# Designing a nanobody against secondary thiamine-phosphate synthase enzyme

How can a binder cover a surface where acidic side chains crowd together near small polar residues and a tryptophan? Charged and polar groups need new partners when they lose water, while nonpolar surfaces need a close fit. This site on the secondary thiamine-phosphate synthase enzyme of Gammaproteobacteria poses both problems.

Target sequence: MKIYQTTLAFHTSNRGTFNITDDIDDVIAESDISIGLCHVFCQHTSASLIVTENADPTVRQDIEYWMKKNVIDGDRNFHHNYEGDDDMSGHIRTILTETSHTLPISNGELNLGTWQGLFLYEHRIGRFNRQVIVTIQGE

Starting nanobody: QVQLQESGGGLVQAGGSLRLSCAASGNSRRLNLIGWYRQAPGKEREFVAAISNSGETKYADSVKGRFTISRDNAKNTVYLQMNSLKPEDTAVYYCASWFQSYWGQGTQVTVSS

The predicted pose of the binder on its target:
């Protein structure tokens, strides 16, 4: 049994979803592991990871609409407001989504369903650097 | 690496039909899911239809019943049959693969009233 670990850096340009499935598959190829588990961990409190539909971008547009409607930037009742209107809402959005995922590996690739993609969800407005730890364990 | 090449665009009258082709080559996993997208002048690129290597399909609501996506795995070619065309279908049509990481150059479809 092998364990392989690396950190990926992503430059996000604004609030939104960024498809990282290909980047994770490349790490799996580097690991030389053909069957096992891939754990992905987002090292931030205002960015997260989602597995959602990959073909029609209106799915992710509607997810963002729901988030914007239900997690108000700069809500007057937020005590944590010194770091911009999108900071506390970013924390809440991260809690409502996932900081990590464990994904299956088969035949040296992510074994996702046909319509599933893995996305980095940037919750802050503006440019950020985001780190994601990838840990692969298997044969 | 993935290469995609669209063909079959052109000028057609409203109510008419066109068939677009997307010839694909490259890494077989990255060709598992191929889709058609379109962009009209001044608008964002939008999803039209997608098909998997096993034949599963998905369509945008605006084209359901009028467009049919199909695939010939022996030729590595994906087709978009567009029937009952409307002026609002006017756009550059792109094929894309693997979570939209790879795009063709596009083919113009113009539907005149």
């Amino acid at each position: 049994m092998k364990i392989y670990q690396t950190t990926l850096a992503f430059h996000t340009s604004n609030r939104g979803t960024f498809n990282i499935t290909d980047d994770i598959d490349d790490v799996i190829a580097e690991s030389d592991i053909s069957i096992g588990l891939c754990h992905v961990f987002c090292q931030h409190t205002s960015a997260s990871l989602i597995v959602t539909e990959n073909a029609d971008p209106t799915v992710r547009q509607d997810i963002e609409y729901w988030m914007k409607k239900n997690v108000i930037d700069g809500d007057r009742n937020f005590h944590h407001n010194y770091e911009g209107d999108d900071d506390m809402s970013g924390h809440i959005r991260t809690i409502l989504t996932e900081t990590s995922h464990t994904l299956p590996i088969s035949n040296g690739e992510l074994n996702l369903g046909t319509w599933q993609g893995l996305f980095l969800y940037e919750h802050r407005i503006g440019r950020f650097n985001r780190q994601v730890i990838v840990t692969i364990q298997g044969e | 690496q993935v290469q995609l090449q669209e063909s079959g665009g052109g000028l057609v009258q409203a109510g008419g039909s066109l068939r677009l082709s997307c010839a694909a080559s490259g890494n077989s996993r990255r060709l598992n899911l191929i889709g058609w997208y379109r962009q009209a002048p001044g608008k964002e690129r939008e999803f039209v239809a997608a098909i998997s290597n096993s034949g599963e399909t998905k369509y945008a609501d605006s084209v359901k019943g009028r467009f049919t996506i199909s695939r010939d795995n022996a030729k590595n070619t994906v087709y978009l049959q567009m029937n009952s065309l409307k002026p609002e279908d006017t756009a550059v049509y792109y094929c894309a693969s693997w979570f939209q990481s790879y795009w063709g150059q596009g083919t113009q479809v113009t539907v005149s009233s």

Nothing here is measured: a model predicts each structure, and each outcome comes from comparing how it scores the interfaces. Numbering runs sequentially along each chain, without an antibody scheme. Each step modifies the best design so far, called the incumbent.

## Step 1: R30H/E56D

Q: In the binder's CDR1, R30 forms salt bridges with target D22 and D26. In CDR2, E56 hydrogen-bonds to target T114 and lies against T114 and W115. What does R30H/E56D do?

A: It ranks worse, and the starting design stays. H30 contacts both target aspartates without salt bridges. D56 keeps the hydrogen bond but loses the packing, probably because it is shorter. Either substitution could be responsible.

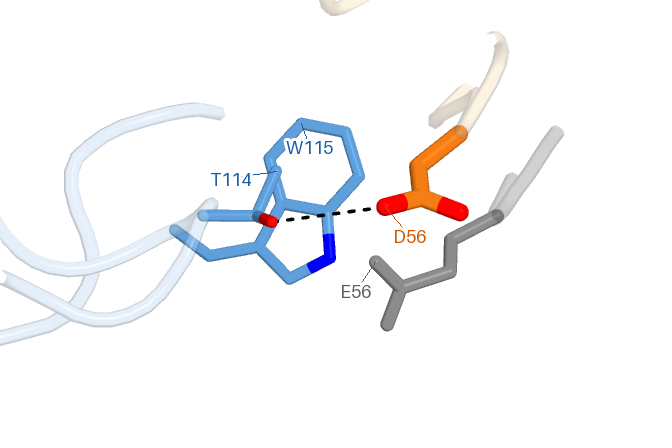
E56D near target T114 and W115, with the old side chain gray, the new one orange and target residues blue. These views use one predicted model apiece and draw its polar contacts as dashes; only those that persist from model to model count as bonds in the text.

## Step 2: R30H/W98I

Q: R30 pairs with target D22 and D26, while W98 in CDR3 touches and hydrogen-bonds to target D22. How does R30H/W98I fare?

A: It outperforms the start in silico and becomes the incumbent. H30 rests against both aspartates and hydrogen-bonds to target D26. I98 meets target N54 and A55, a patch that may suit a compact nonpolar side chain, though neither substitution is tested alone.

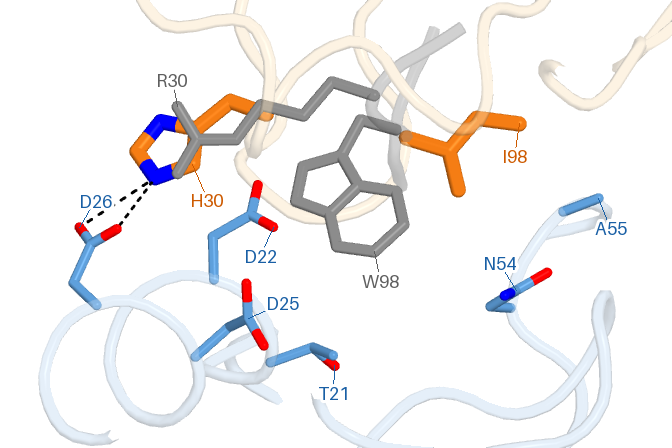
R30H/W98I with target D22, D26, N54 and A55.

## Step 3: N32R/Q100S

Q: N32 in CDR1 hydrogen-bonds to target E109. Q100 in CDR3 touches target D22 and bonds to it through its own backbone. What follows from N32R/Q100S?

A: The variant is predicted to bind more tightly and is kept. R32 forms salt bridges with target D25 and E109, while S100 stays against target D22. A positive charge between two acids plausibly helps.

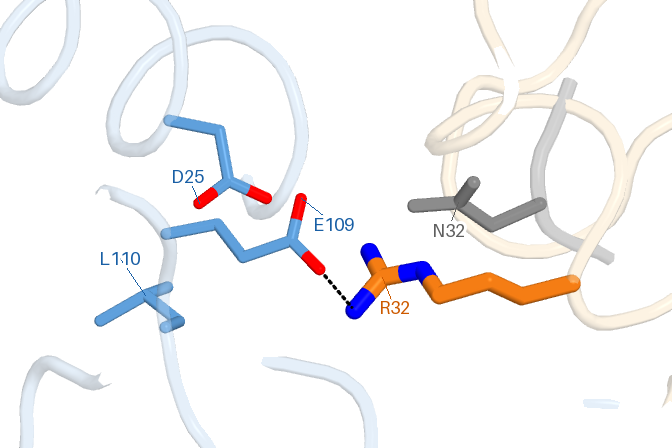
N32R beside target D25 and E109.

## Step 4: S28K/F99P

Q: S28 in CDR1 has no lasting contact, and F99 in CDR3 leans on target T114. How does S28K/F99P compare?

A: It ranks better and is carried forward. P99 sits against target D22, K28 finds no stable partner, and binder R29 trades a salt bridge for hydrogen bonds to the target backbone. These contacts offer no clear cause.

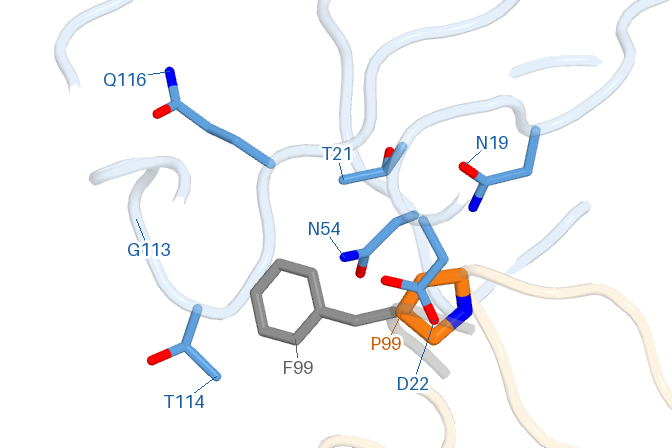
F99P among target N19, T21, D22 and T114.

## Step 5: N53V/P99N

Q: Binder N53 in CDR2 has no regular partner, while P99 touches target D22. What does N53V/P99N bring?

A: The result is superior by the score and takes over. N99 hydrogen-bonds to target N19 and N54, touches T21 and pairs backbone to backbone with D22. Binder S100 also gains a backbone bond to that aspartate. Asparagine offers a side-chain amide and a backbone NH that proline lacks, a likely benefit, although V53, still without a partner, may contribute.

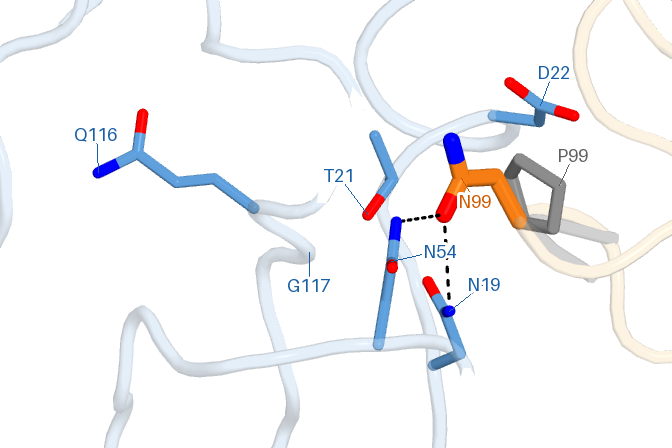
P99N among target N19, T21, D22 and N54.

## Step 6: S52N/T57D

Q: In CDR2, S52 grazes target T114 and T57 grazes target W115. What happens with S52N/T57D?

A: The ranking is essentially unchanged, so the incumbent stays. N52 touches and hydrogen-bonds to target T114, D57 remains peripheral, and binder S100 loses its backbone bond. Gains and losses may cancel.

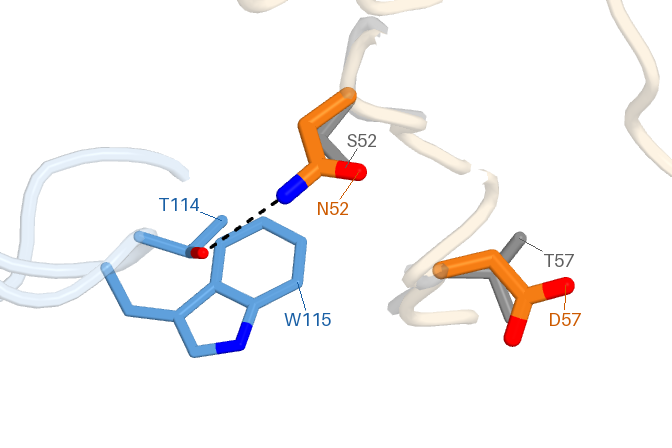
S52N/T57D beside target T114 and W115.

## Step 7: A50W/S97N

Q: A50 in CDR2 lies against target W115, and S97 in CDR3 skims target D22. How does A50W/S97N fare?

A: It ranks far worse and is dropped. W50 contacts target W115 and A55, bonding to the latter's backbone, and N97 hydrogen-bonds to target D22. The added contacts do not explain the fall. Extra bulk may disturb the fit, since binder S100 loses its backbone bond.

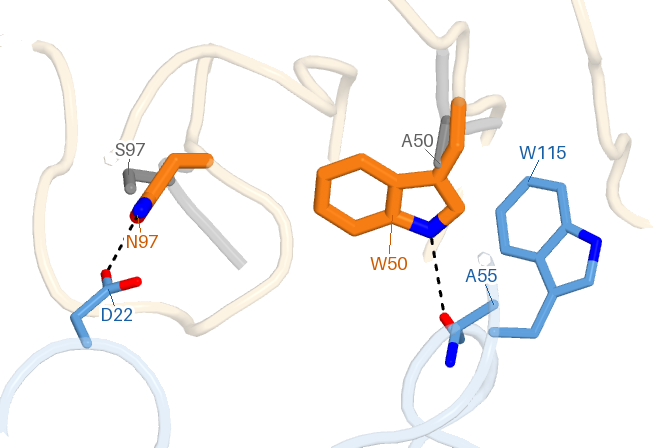
A50W/S97N with target D22, A55 and W115.

## Step 8: I98D/N99Y

Q: I98 covers target N54 and A55, and its backbone bonds to target N19. N99 engages target N19, T21, D22 and N54. What does I98D/N99Y do?

A: By the model, binding becomes far less likely, so the incumbent holds. D98 loses the packing and puts a negative charge near target D22, probably causing repulsion. Y99 touches target N19 and T21 but makes none of asparagine's hydrogen bonds.

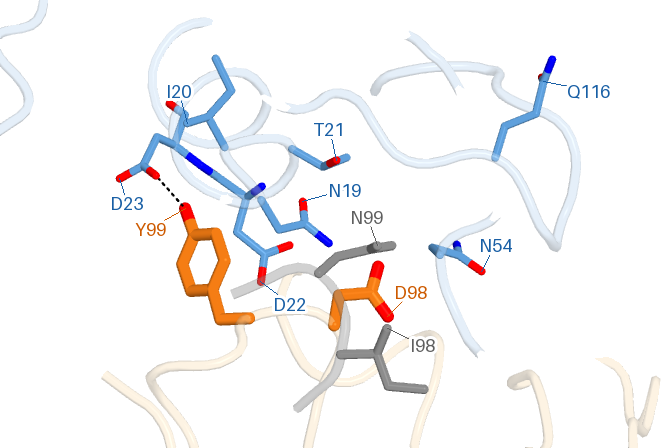
I98D/N99Y among target N19, T21, D22 and N54.

## Step 9: S52D/S97Y

Q: S52 and S97 lightly brush target T114 and D22, respectively. What comes of S52D/S97Y?

A: It underperforms in silico and is set aside. D52 hydrogen-bonds to target T114, Y97 has no settled contact, and binder R29 shifts its salt bridge from target D25 to D26. Tyrosine may fit poorly, or another acid may be unwelcome near this acidic site.

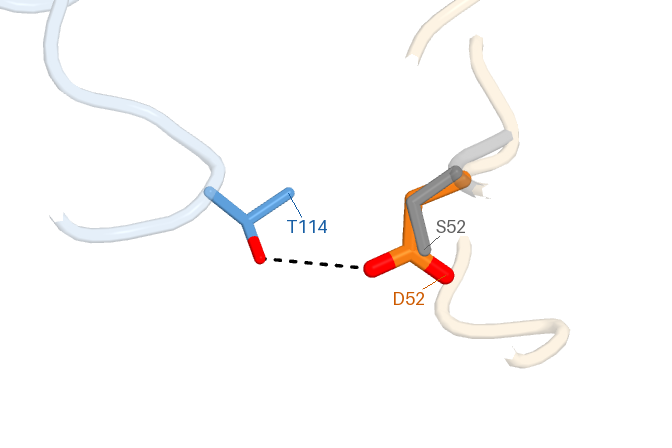
S52D beside target T114.

## Step 10: L33S/T57M

Q: L33 in CDR1 rests on target W115, which T57 only just reaches. How does L33S/T57M compare?

A: Predicted binding is weaker, and the pair is discarded. S33 makes only glancing contact with target T114 and W115, and M57 adds nothing evident. Losing leucine's nonpolar cover of the tryptophan is the likely cost.

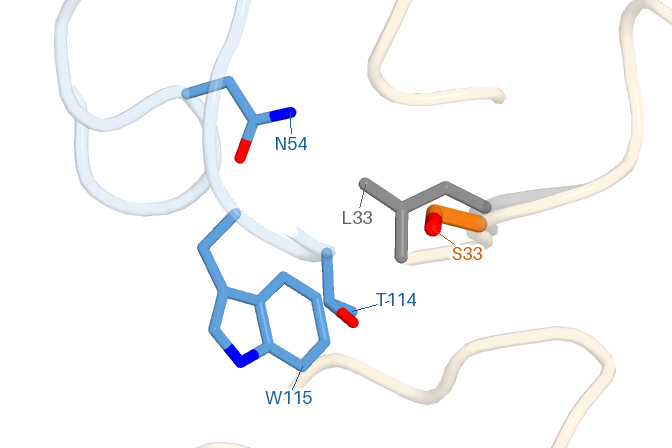
L33S near target N54, T114 and W115.

## Step 11: N27Y/I98P

Q: N27 in CDR1 grazes target D26, while I98 sits against target N54 and A55. What follows from N27Y/I98P?

A: It is far inferior by the score and is not kept. P98 retains a backbone hydrogen bond to target N19 but loses the packing, and Y27 has no consistent partner. Proline may both uncover the patch and constrain the loop.

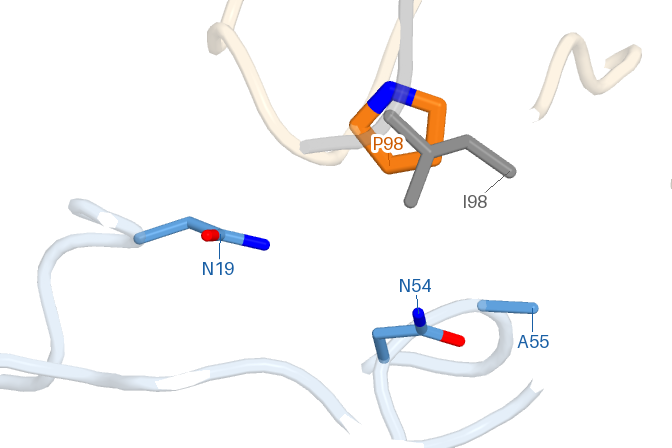
I98P with target N19, N54 and A55.

## Step 12: R32K/I98Q

Q: R32 bridges target D25 and E109 and lies along the latter. I98 covers target N54 and A55. What does R32K/I98Q change?

A: The design ranks worse, leaving the incumbent in place. K32 keeps both salt bridges and Q98 keeps the backbone bond to target N19, but each loses its packing. This suggests that shape matters alongside charge.

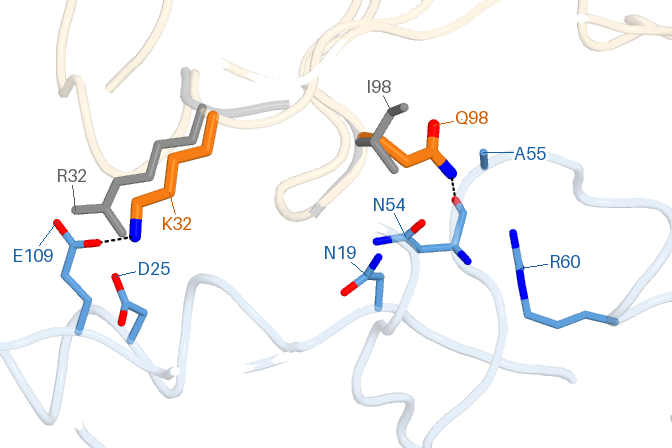
R32K/I98Q with target N19, D25, N54, A55 and E109.

## Step 13: L33Y/S97G

Q: L33 contacts target W115, and S97 skims target D22. How does L33Y/S97G fare?

A: The model finds it less likely to bind, so it is dropped. Y33 meets target T114 instead of W115, while G97 has no lasting contact. The lost tryptophan contact or a floppier CDR3 could account for this.

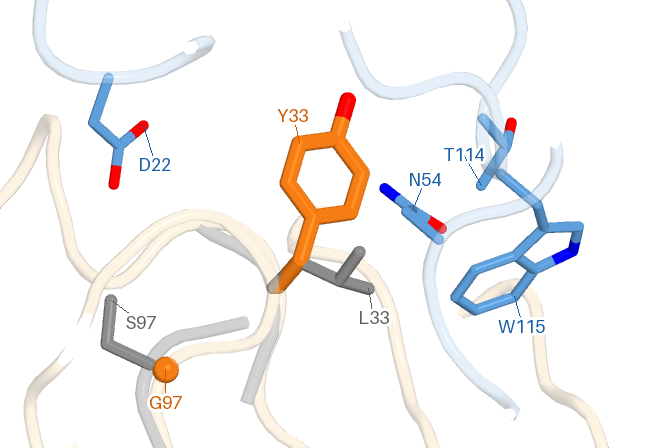
L33Y/S97G with target D22, T114 and W115.

## Step 14: L33T/S100R

Q: L33 rests on target W115. S100 touches target D22 and bonds to it through its own backbone. What happens with L33T/S100R?

A: It underperforms the incumbent in silico and is discarded. T33 still touches target W115, and R100 gains salt bridges to target D23 and D26 but lacks the backbone bond. The new charge pairs apparently cannot offset that loss, the smaller side chain at 33, or both.

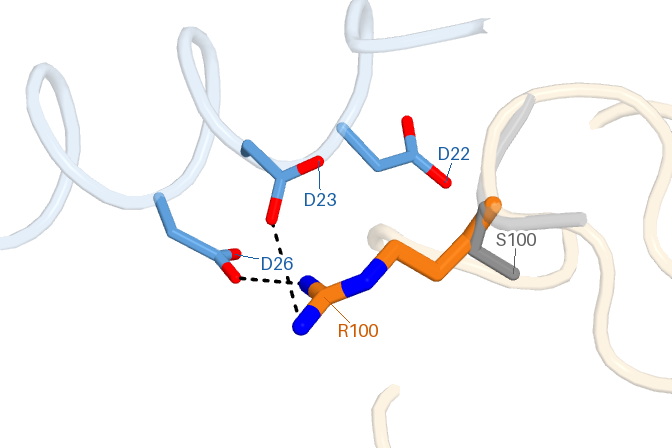
S100R near target D22, D23 and D26.

## Step 15: S52F/I98S

Q: S52 brushes target T114, and I98 lies over target N54 and A55. What comes of S52F/I98S?

A: It is predicted to bind far more weakly, and the incumbent stays. F52 settles against target T114, while S98 keeps only the backbone bond to target N19. As in the other replacements of I98, lost packing is a likely cause.

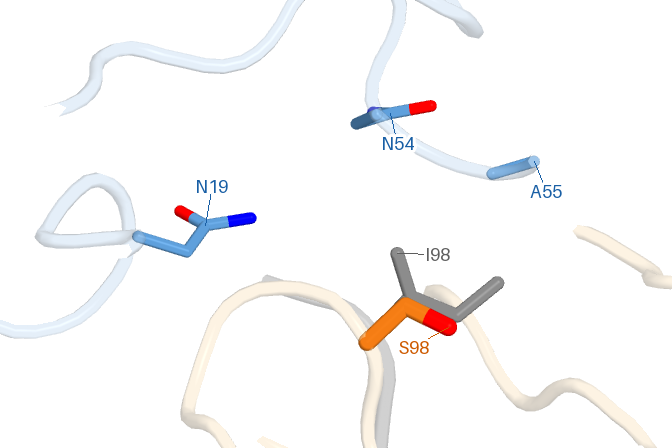
I98S with target N19, N54 and A55.

## Step 16: N27V/S100P

Q: N27 just reaches target D26, while the backbone of S100 hydrogen-bonds to target D22. How does N27V/S100P compare?

A: It ranks far worse and is set aside. P100 has no backbone NH to donate, and the bond to target D22 passes to binder S101, suggesting a shifted loop. V27 has no stable contact, and nearby R29 loses its bonds to the target backbone, so either loop may contribute.

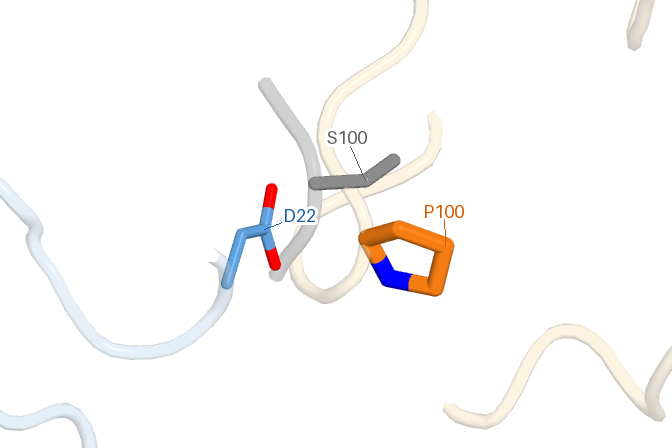
S100P beside target D22, with the old binder overlaid on the new pose.

## Step 17: R32Y/L33H

Q: R32 pairs with target D25 and E109, and L33 leans on target W115. What does R32Y/L33H do?

A: The variant is inferior by the score and is not adopted. Y32 touches and hydrogen-bonds to target E109 but forms no salt bridges, while H33 merely grazes target T114. Both lost charge and lost nonpolar contact plausibly matter.

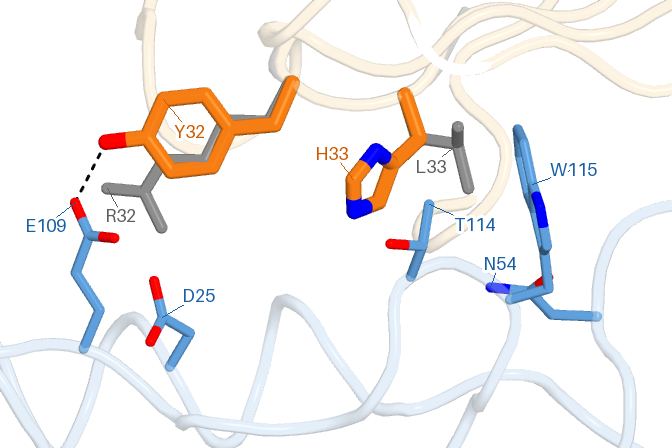
R32Y/L33H with target D25, E109, T114 and W115.

## Step 18: L33N/S101H

Q: L33 lies against target W115, and S101 in CDR3 skims target N19. What follows from L33N/S101H?

A: Weaker binding is predicted, so the incumbent remains. N33 and H101 hydrogen-bond to the target backbone at T114 and N19, respectively. These bonds seem not to repay the loss of the tryptophan contact and of binder S100's backbone bond.

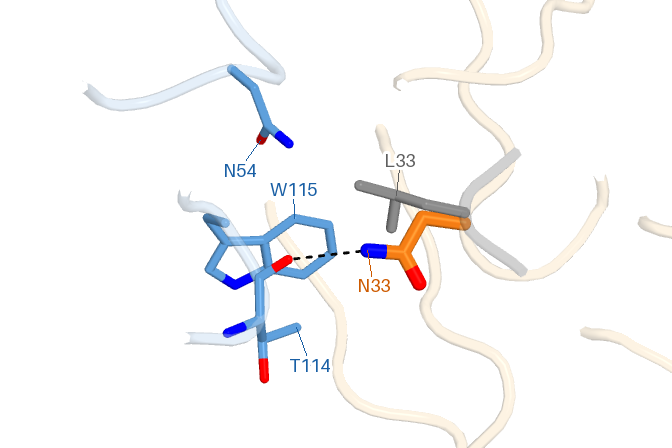
L33N near target N54, T114 and W115.

## What this target wants from a binder

The best design comes from step 5. It carries S28K/R30H/N32R/N53V/W98I/F99N/Q100S, ranks far better than the start and has a confidently predicted interface.

Final sequence: QVQLQESGGGLVQAGGSLRLSCAASGNKRHLRLIGWYRQAPGKEREFVAAISVSGETKYADSVKGRFTISRDNAKNTVYLQMNSLKPEDTAVYYCASINSSYWGQGTQVTVSS

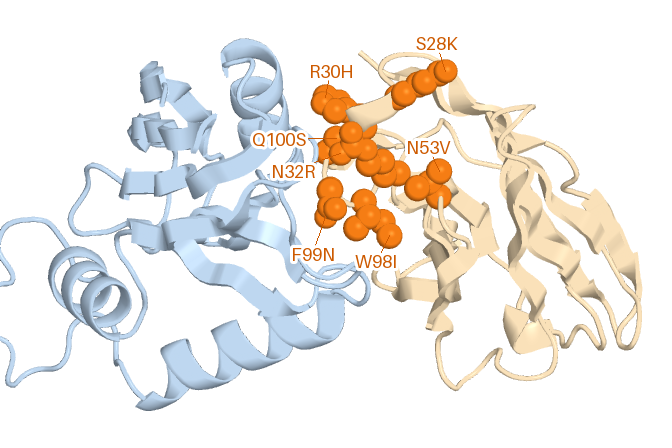
The final complex, with the target pale blue, the binder pale orange and side chains that differ from the start as orange spheres.

Because substitutions come in pairs, preferences at single positions are inferences. In CDR1, the predictions favor arginine at 32 between target D25 and E109, supported by binder R29 and H30 along the acidic helix. They also favor leucine at 33 against target W115, which binder A50, E56 and K58 help surround. Binder framework residues Y37, F47 and E44 extend the interface to target A55, D56 and Q61.

In CDR3, they favor a branched nonpolar side chain, isoleucine, at 98 over target N54 and A55. Beside it they favor asparagine at 99 for hydrogen bonds, and a small residue at 100 whose backbone can bond to target D22.

The predictions argue against polar or aromatic replacements at 33, polar residues or proline at 98, proline at 100, and probably bulk at 50. Here, extra hydrogen bonds or salt bridges do not appear to compensate for disturbing the close fit of L33 and CDR3.